User: How does an antibody grip a site that mixes acidic loops, exposed backbone and scattered hydrophobic side chains? The target is the PH domain of Mid2, a septin ring organizing protein from Schizosaccharomyces pombe.

Target sequence: TLLCDGYLCQQGGDCPYWRRRYFQLIGSKLVAFQQFSKVRRATIDLSEATHIVDDNHYSDEEELEGYLYFESGFRIIFSNGDYIDFYAETVGEKDEWMSTLRQHLG

Starting antibody Fv: VH: QVQLVQSGAEVKKPGSSVKVSCKASGGTFSYSIISWVRQAPGQGLEWMGGIYPIVGVTNYAQKFQGRVTITADESTSTAYMELSSLRSEDTAVYYCARENKRVRHVLLIWGQGTMVTVSS VL: DIQMTQSPSTLSASVGDRVTITCRASRDIYESLAWYQQKPGKAPKLLIYLADTLQSGVPSRFSGSGSGTEFTLTISSLQPDDFATYYCQQGGSSTLGTFGGGTKVEIK

This is the structural model for those sequences.
């Protein structure tokens, strides 16, 4: 069942650089689609996700060259300690994603 | 300025435990991963594990699983690494380091290191 | 687990030489690789992250390249201050932050 959808920028998992992708939250899976198509590019299995946290807290040192920060950032943390970073286009979209994802954590 | 200040050098007997502290000043302690890396004399860097303080989630290198415990105290902005059942091979400088918020595992801010000597 | 193989283990060079250090990952880590410099008695210092991005304050004679499983650190014109040991570190999708074995650069 589709629980939420929209564009997010992702870093981590299969994305070493920030990459904008269209996502659908379907059951326990966050599915990324190829831009401008319905072709699936990746699936992030949330069955082992344990925490959804804000990722918009910074210090001066965290604004170093090449570092990007966004008020709309959040992080999904998995039981094995791995994590994947995201940011939404707006804070409102971030809040909606975080709320929906948290309700779905198993 | 973000700084990580570690506890002082320790001399330990085999079979005992050591707990090294790493106090952060400045920055966003709770929202940054603190990693522990050790270096035996004349040897390379060895990642031991890390903690994400806001949620307390830890991740350990398999080599240290069962012997290492990493904890964090948000109220004092301090991370701890405890290594048990010490052996002479555990003689090393132990570093804490803070991961960059946006680039996975990149260690920009390092503590000064804590020498732990294990001898009988 | 991702194994990182770094070569050479020791390198002798003269001031002004072009120095190249190689790091190989046991599987695809895309561009998730960092390089550190460590001088005796000091903590490591970040030089390069994401394979080719120079950290602020690092001299432009340092550069990085590579993707996938093969990566290089280049010092275009070796200076006396560059005597140090260099480490690569993978930051791929693995939960581990594995380091290479290190390359000691000695000034000839």
């Amino acid at each position: 069942t589709l629980l939420c959808d929209g564009y997010l920028c992702q870093q981590g998992g299969d994305c070493p650089y920030w990459r904008r992708r269209y996502f659908q939250l379907i059951g326990s899976k966050l599915v990324a689609f190829q831009q401008f198509s319905k072709v699936r590019r990746a699936t992030i299995d949330l069955s082992e996700a344990t925490h959804i946290v804000d990722d918009n807290h910074y210090s001066d040192e965290e604004e170093l060259e090449g570092y990007l920060y966004f008020e709309s950032g959040f992080r999904i943390i998995f039981s094995n300690g791995d994590y994947i970073d995201f940011y939404a286009e707006t804070v409102g979209e971030k809040d909606e994603w975080m709320s929906t994802l948290r309700q779905h954590l198993g | 300025q973000v700084q990580l200040v570690q506890s002082g050098a320790e001399v330990k007997k085999p079979g005992s435990s050591v707990k090294v502290s790493c106090k952060a000043s400045g920055g966003t302690f709770s929202y940054s991963i603190i990693s522990w890396v050790r270096q035996a004399p004349g040897q390379g860097l060895e990642w031991m594990g890390g903690i994400y303080p806001i949620v307390g989630v830890t991740n350990y290198a398999q080599k240290f699983q069962g012997r290492v415990t990493i904890t964090a105290d948000e109220s004092t902005s301090t991370a701890y690494m405890e290594l048990s059942s010490l052996r002479s091979e555990d003689t090393a400088v132990y570093y804490c380091a803070r991961e960059n918020k946006r680039v996975r595992h990149v260690l920009l801010i390092w503590g000064q290191g804590t020498m732990v000597t294990v001898s009988s | 687990d991702i194994q990182m193989t770094q070569s050479p283990s020791t390198l002798s060079a003269s001031v002004g030489d072009r120095v190249t250090i190689t790091c190989r990952a046991s599987r695809d880590i895309y561009e998730s690789l960092a390089w550190y410099q460590q001088k005796p008695g000091k903590a490591p210092k970040l030089l390069i992250y994401l394979a080719d991005t120079l950290q602020s304050g690092v001299p432009s004679r340092f550069s990085g390249s590579g993707s996938g499983t093969e990566f290089t650190l280049t010092i275009s014109s070796l200076q006396p201050d560059d005597f140090a040991t260099y480490y690569c570190q993978q930051g791929g999708s693995s939960t581990l932050g594995t380091f290479g074995g290190g390359t000691k650069v000695e000034i000839k």

Advisor: It has to balance charge, hydrogen bonding and shape. All structures and outcomes here are computed predictions, with nothing measured experimentally. Numbering runs sequentially along each chain, not by an antibody scheme. I label antibody residues heavy or light; unlabelled residues belong to the target.

User: Light S32, in CDR-L1, only grazes P16. Does S to Y at position 32 leave the antibody gripping the target better or worse?

Advisor: Better, by prediction, so this mutant becomes the working design. The tyrosine rests against G12 and P16 and hydrogen-bonds to the backbone of G12, G13 and C15. It probably spans a gap that serine is too short to cross.

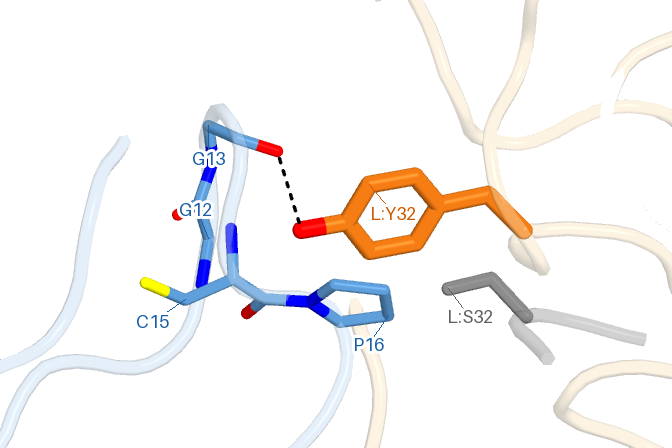
Light S to Y at position 32 beside G12, G13, C15 and P16, with the old side chain gray, the new one orange and the target blue. The close-ups each come from a single predicted structure, whose polar contacts are dashed; the discussion ignores those that don't recur across predictions.

User: Heavy V57 in CDR-H2 touches H51, and light S94 in CDR-L3 skims N80 and D82. Do heavy V to I at position 57 and light S to R at position 94 push affinity up or down?

Advisor: Neither direction, the prediction suggests, so neither swap is kept. Isoleucine still touches H51, and arginine forms no salt bridge with D82. A nearby opposite charge seems to offer little without actual pairing.

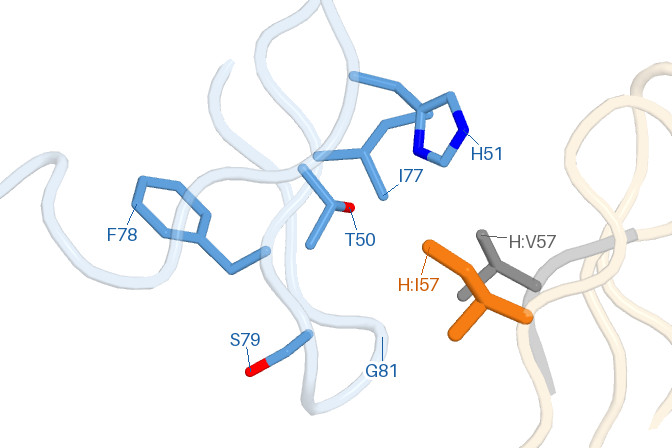
Heavy V to I at position 57, with H51, I77 and S79 among its target neighbors.

User: Light Y32 bonds to the backbone of G12, G13 and C15, while light T95 has no lasting contact. Is binding enhanced by light Y to F at position 32 with light T to S at position 95?

Advisor: No, predicted binding is diminished, and both are dropped. Phenylalanine keeps P16 but loses the hydrogen bonds, while serine bonds to the N80 backbone and touches G81 and D82. The missing hydroxyl is the likelier cause, though the swaps come together.

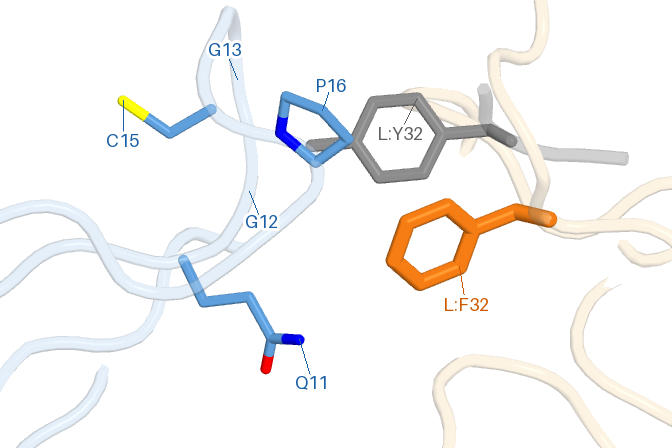
Light Y to F at position 32 near G12, G13, C15 and P16.

User: Heavy K101 in CDR-H3 pairs with D55 and touches Y58; light Q55 in CDR-L2 has no regular partner. Are heavy K to R at position 101 and light Q to K at position 55 bad news for binding?

Advisor: No, good news: predicted binding rises, and both join the working design. Heavy R101 keeps Y58 and makes a backbone hydrogen bond to R75, while heavy R102 takes over the D55 salt bridge. Light K55 reaches L64. Extra positive charge may suit that acidic loop, but neither swap can claim the gain alone.

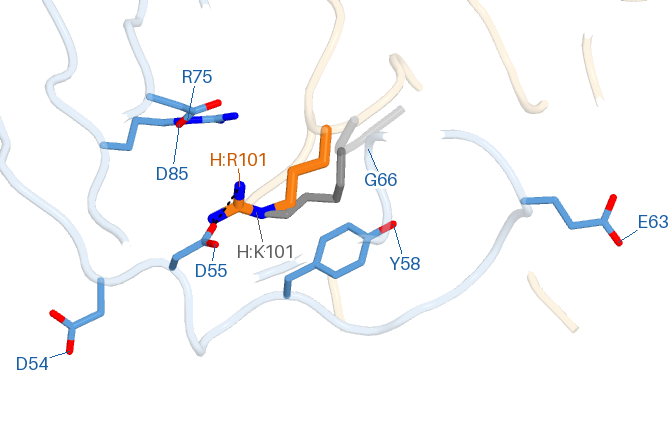
Heavy K to R at position 101 among D55, Y58, E63 and R75.

User: Heavy I109 in CDR-H3 lies against E62, and light S94 now touches D82. How do heavy I to M at position 109 and light S to T at position 94 compare with the working design?

Advisor: The mutant probably matches it in predicted binding, and is set aside. Methionine only brushes E62, and threonine only brushes N80 and D82, suggesting that the original contacts contribute little.

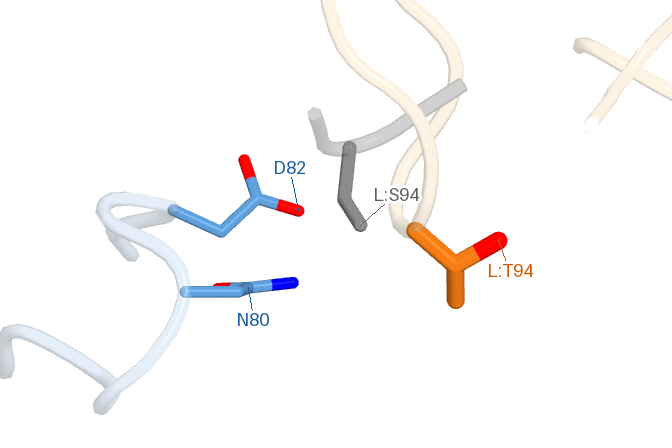
Light S to T at position 94 beside N80 and D82.

User: Heavy T28 in CDR-H1 rests on Y58. Does the antibody hold on better or worse with T to N at position 28?

Advisor: Neither; computed binding looks about equal, so threonine stays. Asparagine touches S59 instead, and heavy R101 gains a hydrogen bond to Y67. One small polar residue apparently serves as well as the other.

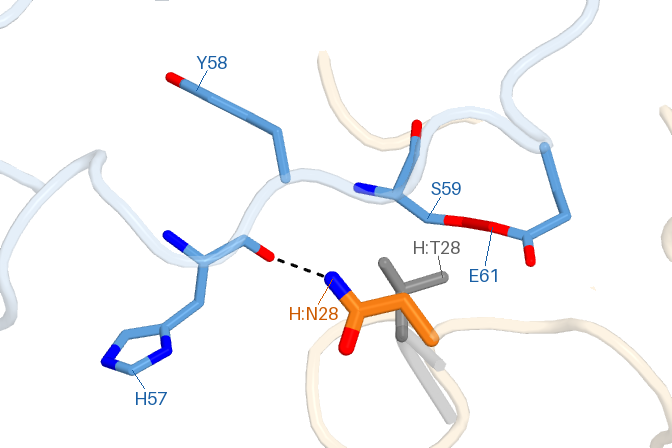
Heavy T to N at position 28 near H57, Y58, S59 and E61.

User: Heavy Y31, in the same loop, leans on H57. Which way does Y to A at position 31 move affinity?

Advisor: Neither way, according to the model, and tyrosine is retained. Alanine hardly reaches Y58, and heavy R101 loses its contact there. Despite its size, the ring seems dispensable in this design.

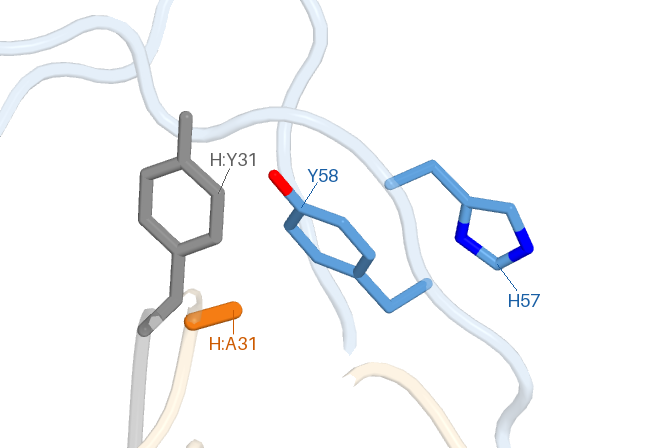
Heavy Y to A at position 31 beside H57 and Y58.

User: Heavy N100 touches L64, and heavy R101 engages Y58 and R75. Do heavy N to V at position 100 and heavy R to K at position 101 enhance binding?

Advisor: No, they diminish it in the prediction, and are discarded. Lysine keeps both partners and pairs with D55. Valine only grazes E62 and Y83, and it no longer touches L64; nor do heavy L108 and light L46. Uncovering that leucine may be the cost, though losing arginine could also matter.

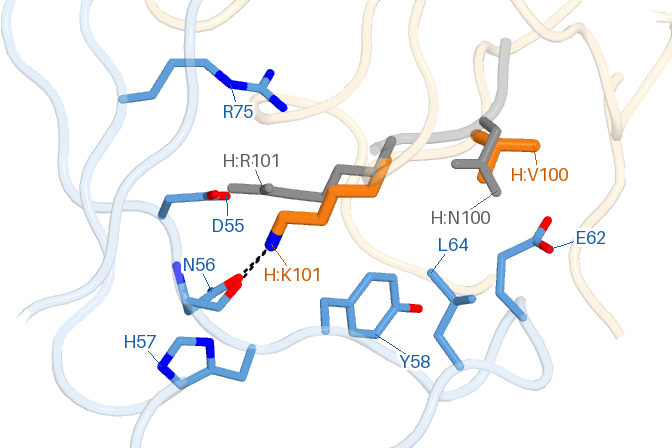
Heavy R to K at position 101 and N to V at position 100, near D55, Y58, E62, L64 and R75.

User: Heavy V57 now sits against S79 and G81. Does V to F at position 57 spell trouble?

Advisor: Yes, predicted binding suffers, so valine remains. Phenylalanine adds N80 to those contacts, but heavy R101 loses Y58 and heavy R102 loses a salt bridge with D85. Since isoleucine appears tolerated, the bulkier ring may nudge CDR-H3 out of place.

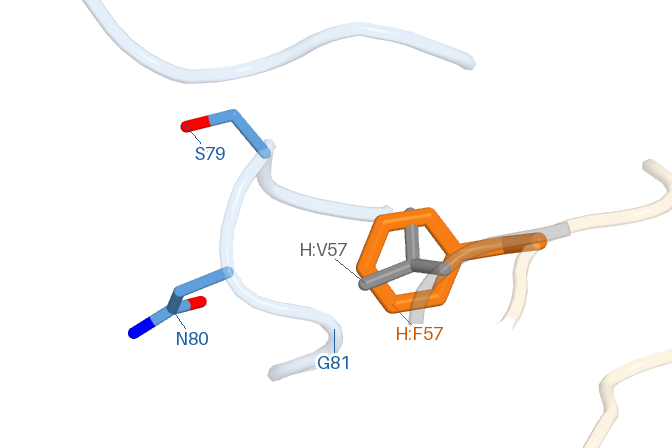
Heavy V to F at position 57 beside S79, N80 and G81.

User: Heavy N100 touches L64, and heavy V103 has no consistent contact. How do heavy N to A at position 100 and heavy V to L at position 103 fare?

Advisor: They are predicted to outperform the working design, and both are carried forward. Alanine keeps L64, leucine reaches Y67, and heavy R98 gains a hydrogen bond to the E62 backbone. A smaller residue may let the loop settle while a longer one adds hydrophobic contact, but their shares are unresolved.

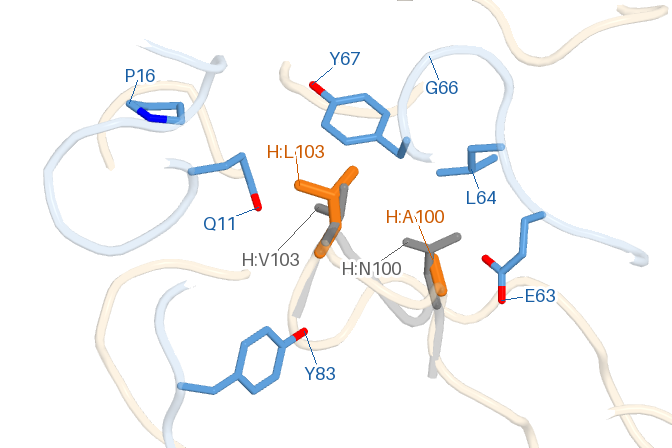
Heavy N to A at position 100 and V to L at position 103, near L64, Y67 and Y83.

User: Heavy A100 touches L64; light Y32 holds G13, C15 and P16. With heavy A to N at position 100 and light Y to S at position 32, is the antibody's hold on the target stronger or weaker?

Advisor: Far weaker, the model predicts, and neither reversal is kept. Asparagine still touches L64, but serine loses the backbone hydrogen bonds and scarcely meets P16. That fits tyrosine's earlier benefit on its own, although asparagine may add to the loss.

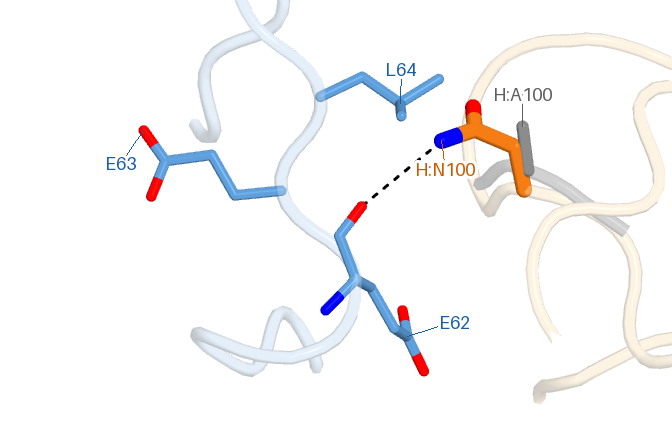
Heavy A to N at position 100 beside E62, E63 and L64.

User: Heavy R102 pairs with D55 and D85, bonds to the L68 backbone and touches W18 and Y67, close to the positive R75. Light Y32 still holds G13, C15 and P16. Do heavy R to L at position 102 and light Y to V at position 32 raise or lower affinity?

Advisor: Predicted affinity falls sharply, so the working design stands. The antibody sits differently on the target. Leucine touches S59 and F70 and bonds to Q11 through its backbone, while valine retains only P16. Hydrophobic contact probably cannot replace the lost polar anchors, though the damage cannot be apportioned.

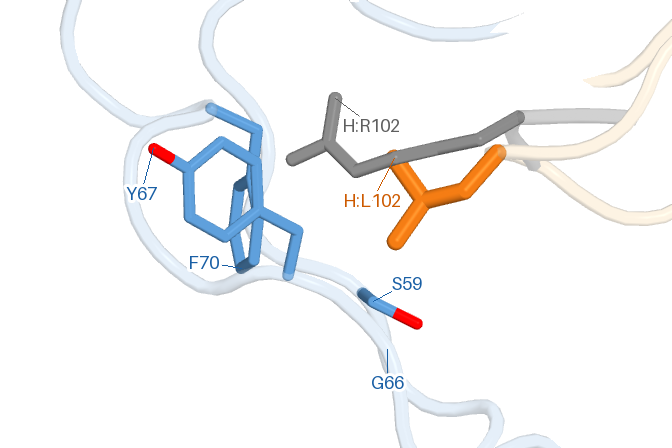
Heavy R to L at position 102 near S59, Y67 and F70, with the earlier antibody overlaid on the mutant's placement.

User: In CDR-H2, heavy Y52 hydrogen-bonds to R75 and touches I77 and G81, while heavy P53 has no stable contact. Is binding enhanced by heavy Y to I at position 52 with heavy P to V at position 53?

Advisor: Yes, predicted binding is enhanced, and both enter the working design. Isoleucine keeps I77 and G81 without the R75 bond, valine stays off the target, and heavy N59 gains N80 and G81. The loop may fit more comfortably, but the contacts do not clearly explain the gain.

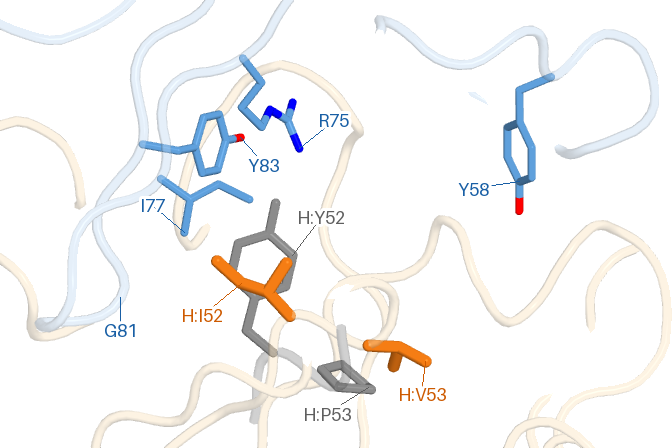
Heavy Y to I at position 52 and P to V at position 53, near R75, I77, G81 and Y83.

User: Heavy Y31 now touches N56, and heavy L108 in CDR-H3 lies against E63 and L64. Are heavy Y to S at position 31 and heavy L to E at position 108 bad news?

Advisor: Yes, modelled binding suffers greatly, and both are rejected. Serine just brushes H57. Glutamate bonds to the L64 backbone but puts negative charge beside E63, and heavy R98 loses its hydrogen bonds to Y58 and E62. Repulsion is the likelier explanation, since alanine is tolerated at heavy 31 in an earlier design.

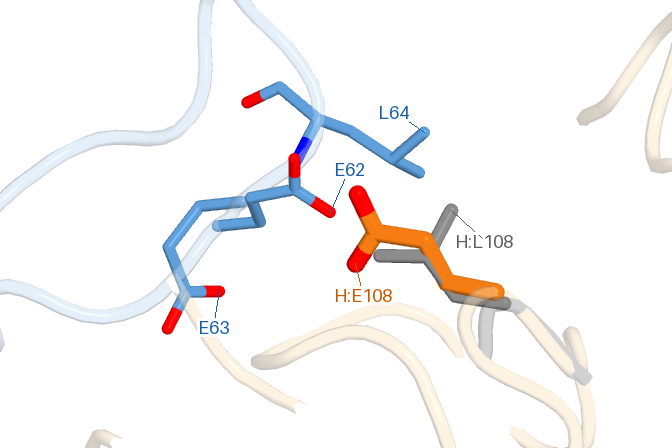
Heavy L to E at position 108 beside E62, E63 and L64.

User: Heavy R98 pairs with E61 and E63 and bonds to Y58 and the E62 backbone; heavy L108 touches E63 and L64. How do heavy R to P at position 98 and heavy L to I at position 108 compare with the working design?

Advisor: They are predicted to underperform it by a wide margin, and are left out. Proline makes no lasting contact, isoleucine keeps only L64, and heavy A100 loses L64. Removing arginine's network probably dominates, and proline may also distort the base of CDR-H3.

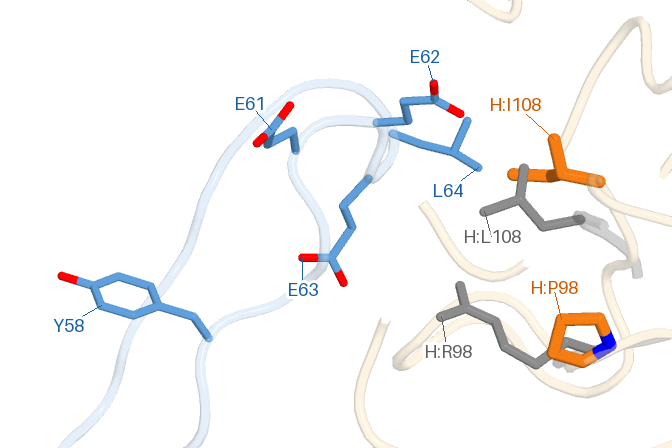
Heavy R to P at position 98 and L to I at position 108, near Y58 and E61 through L64.

User: Which design comes out best overall?

Advisor: The working design, with light Y32 and K55 and heavy I52, V53, A100, R101 and L103. It is predicted to bind far better than the start, and its interface is modelled with confidence.

Final sequence: VH: QVQLVQSGAEVKKPGSSVKVSCKASGGTFSYSIISWVRQAPGQGLEWMGGIIVIVGVTNYAQKFQGRVTITADESTSTAYMELSSLRSEDTAVYYCAREARRLRHVLLIWGQGTMVTVSS VL: DIQMTQSPSTLSASVGDRVTITCRASRDIYEYLAWYQQKPGKAPKLLIYLADTLKSGVPSRFSGSGSGTEFTLTISSLQPDDFATYYCQQGGSSTLGTFGGGTKVEIK

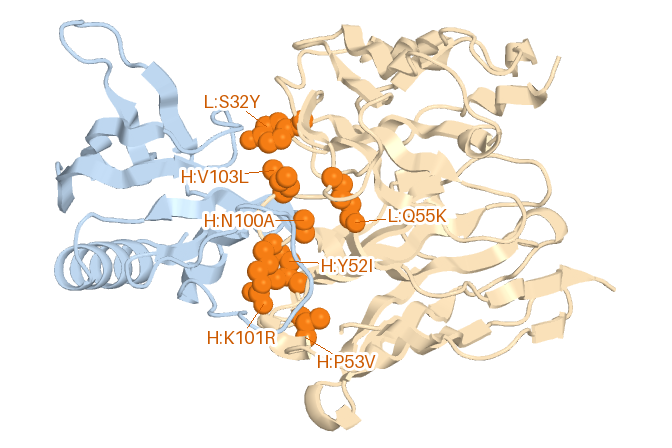
The whole final complex, with the target pale blue, the antibody pale orange and the changed side chains as orange spheres.

User: What does this target want from a binder?

Advisor: The predictions favor tyrosine at light 32, with its ring against P16 and its hydroxyl reaching the backbone of G13 and C15. They also favor arginines in CDR-H3: heavy R98 for E61 and E63, heavy R101 for E61 and Y58, and heavy R102 for D55 and D85.

Around those anchors they favor compact nonpolar residues: heavy A100 and L108 against L64, and heavy I52 and V57 against I77. Heavy L103 and V53 and light K55 belong to favorable pairs, with their individual value unknown. Heavy 28, 31 and 109 and light 94 look more forgiving.

The predictions argue against a bulky ring at heavy 57 and, from paired swaps, against negative charge beside E63, valine at heavy 100, and giving up the light Y32 hydroxyl or the arginine salt bridges.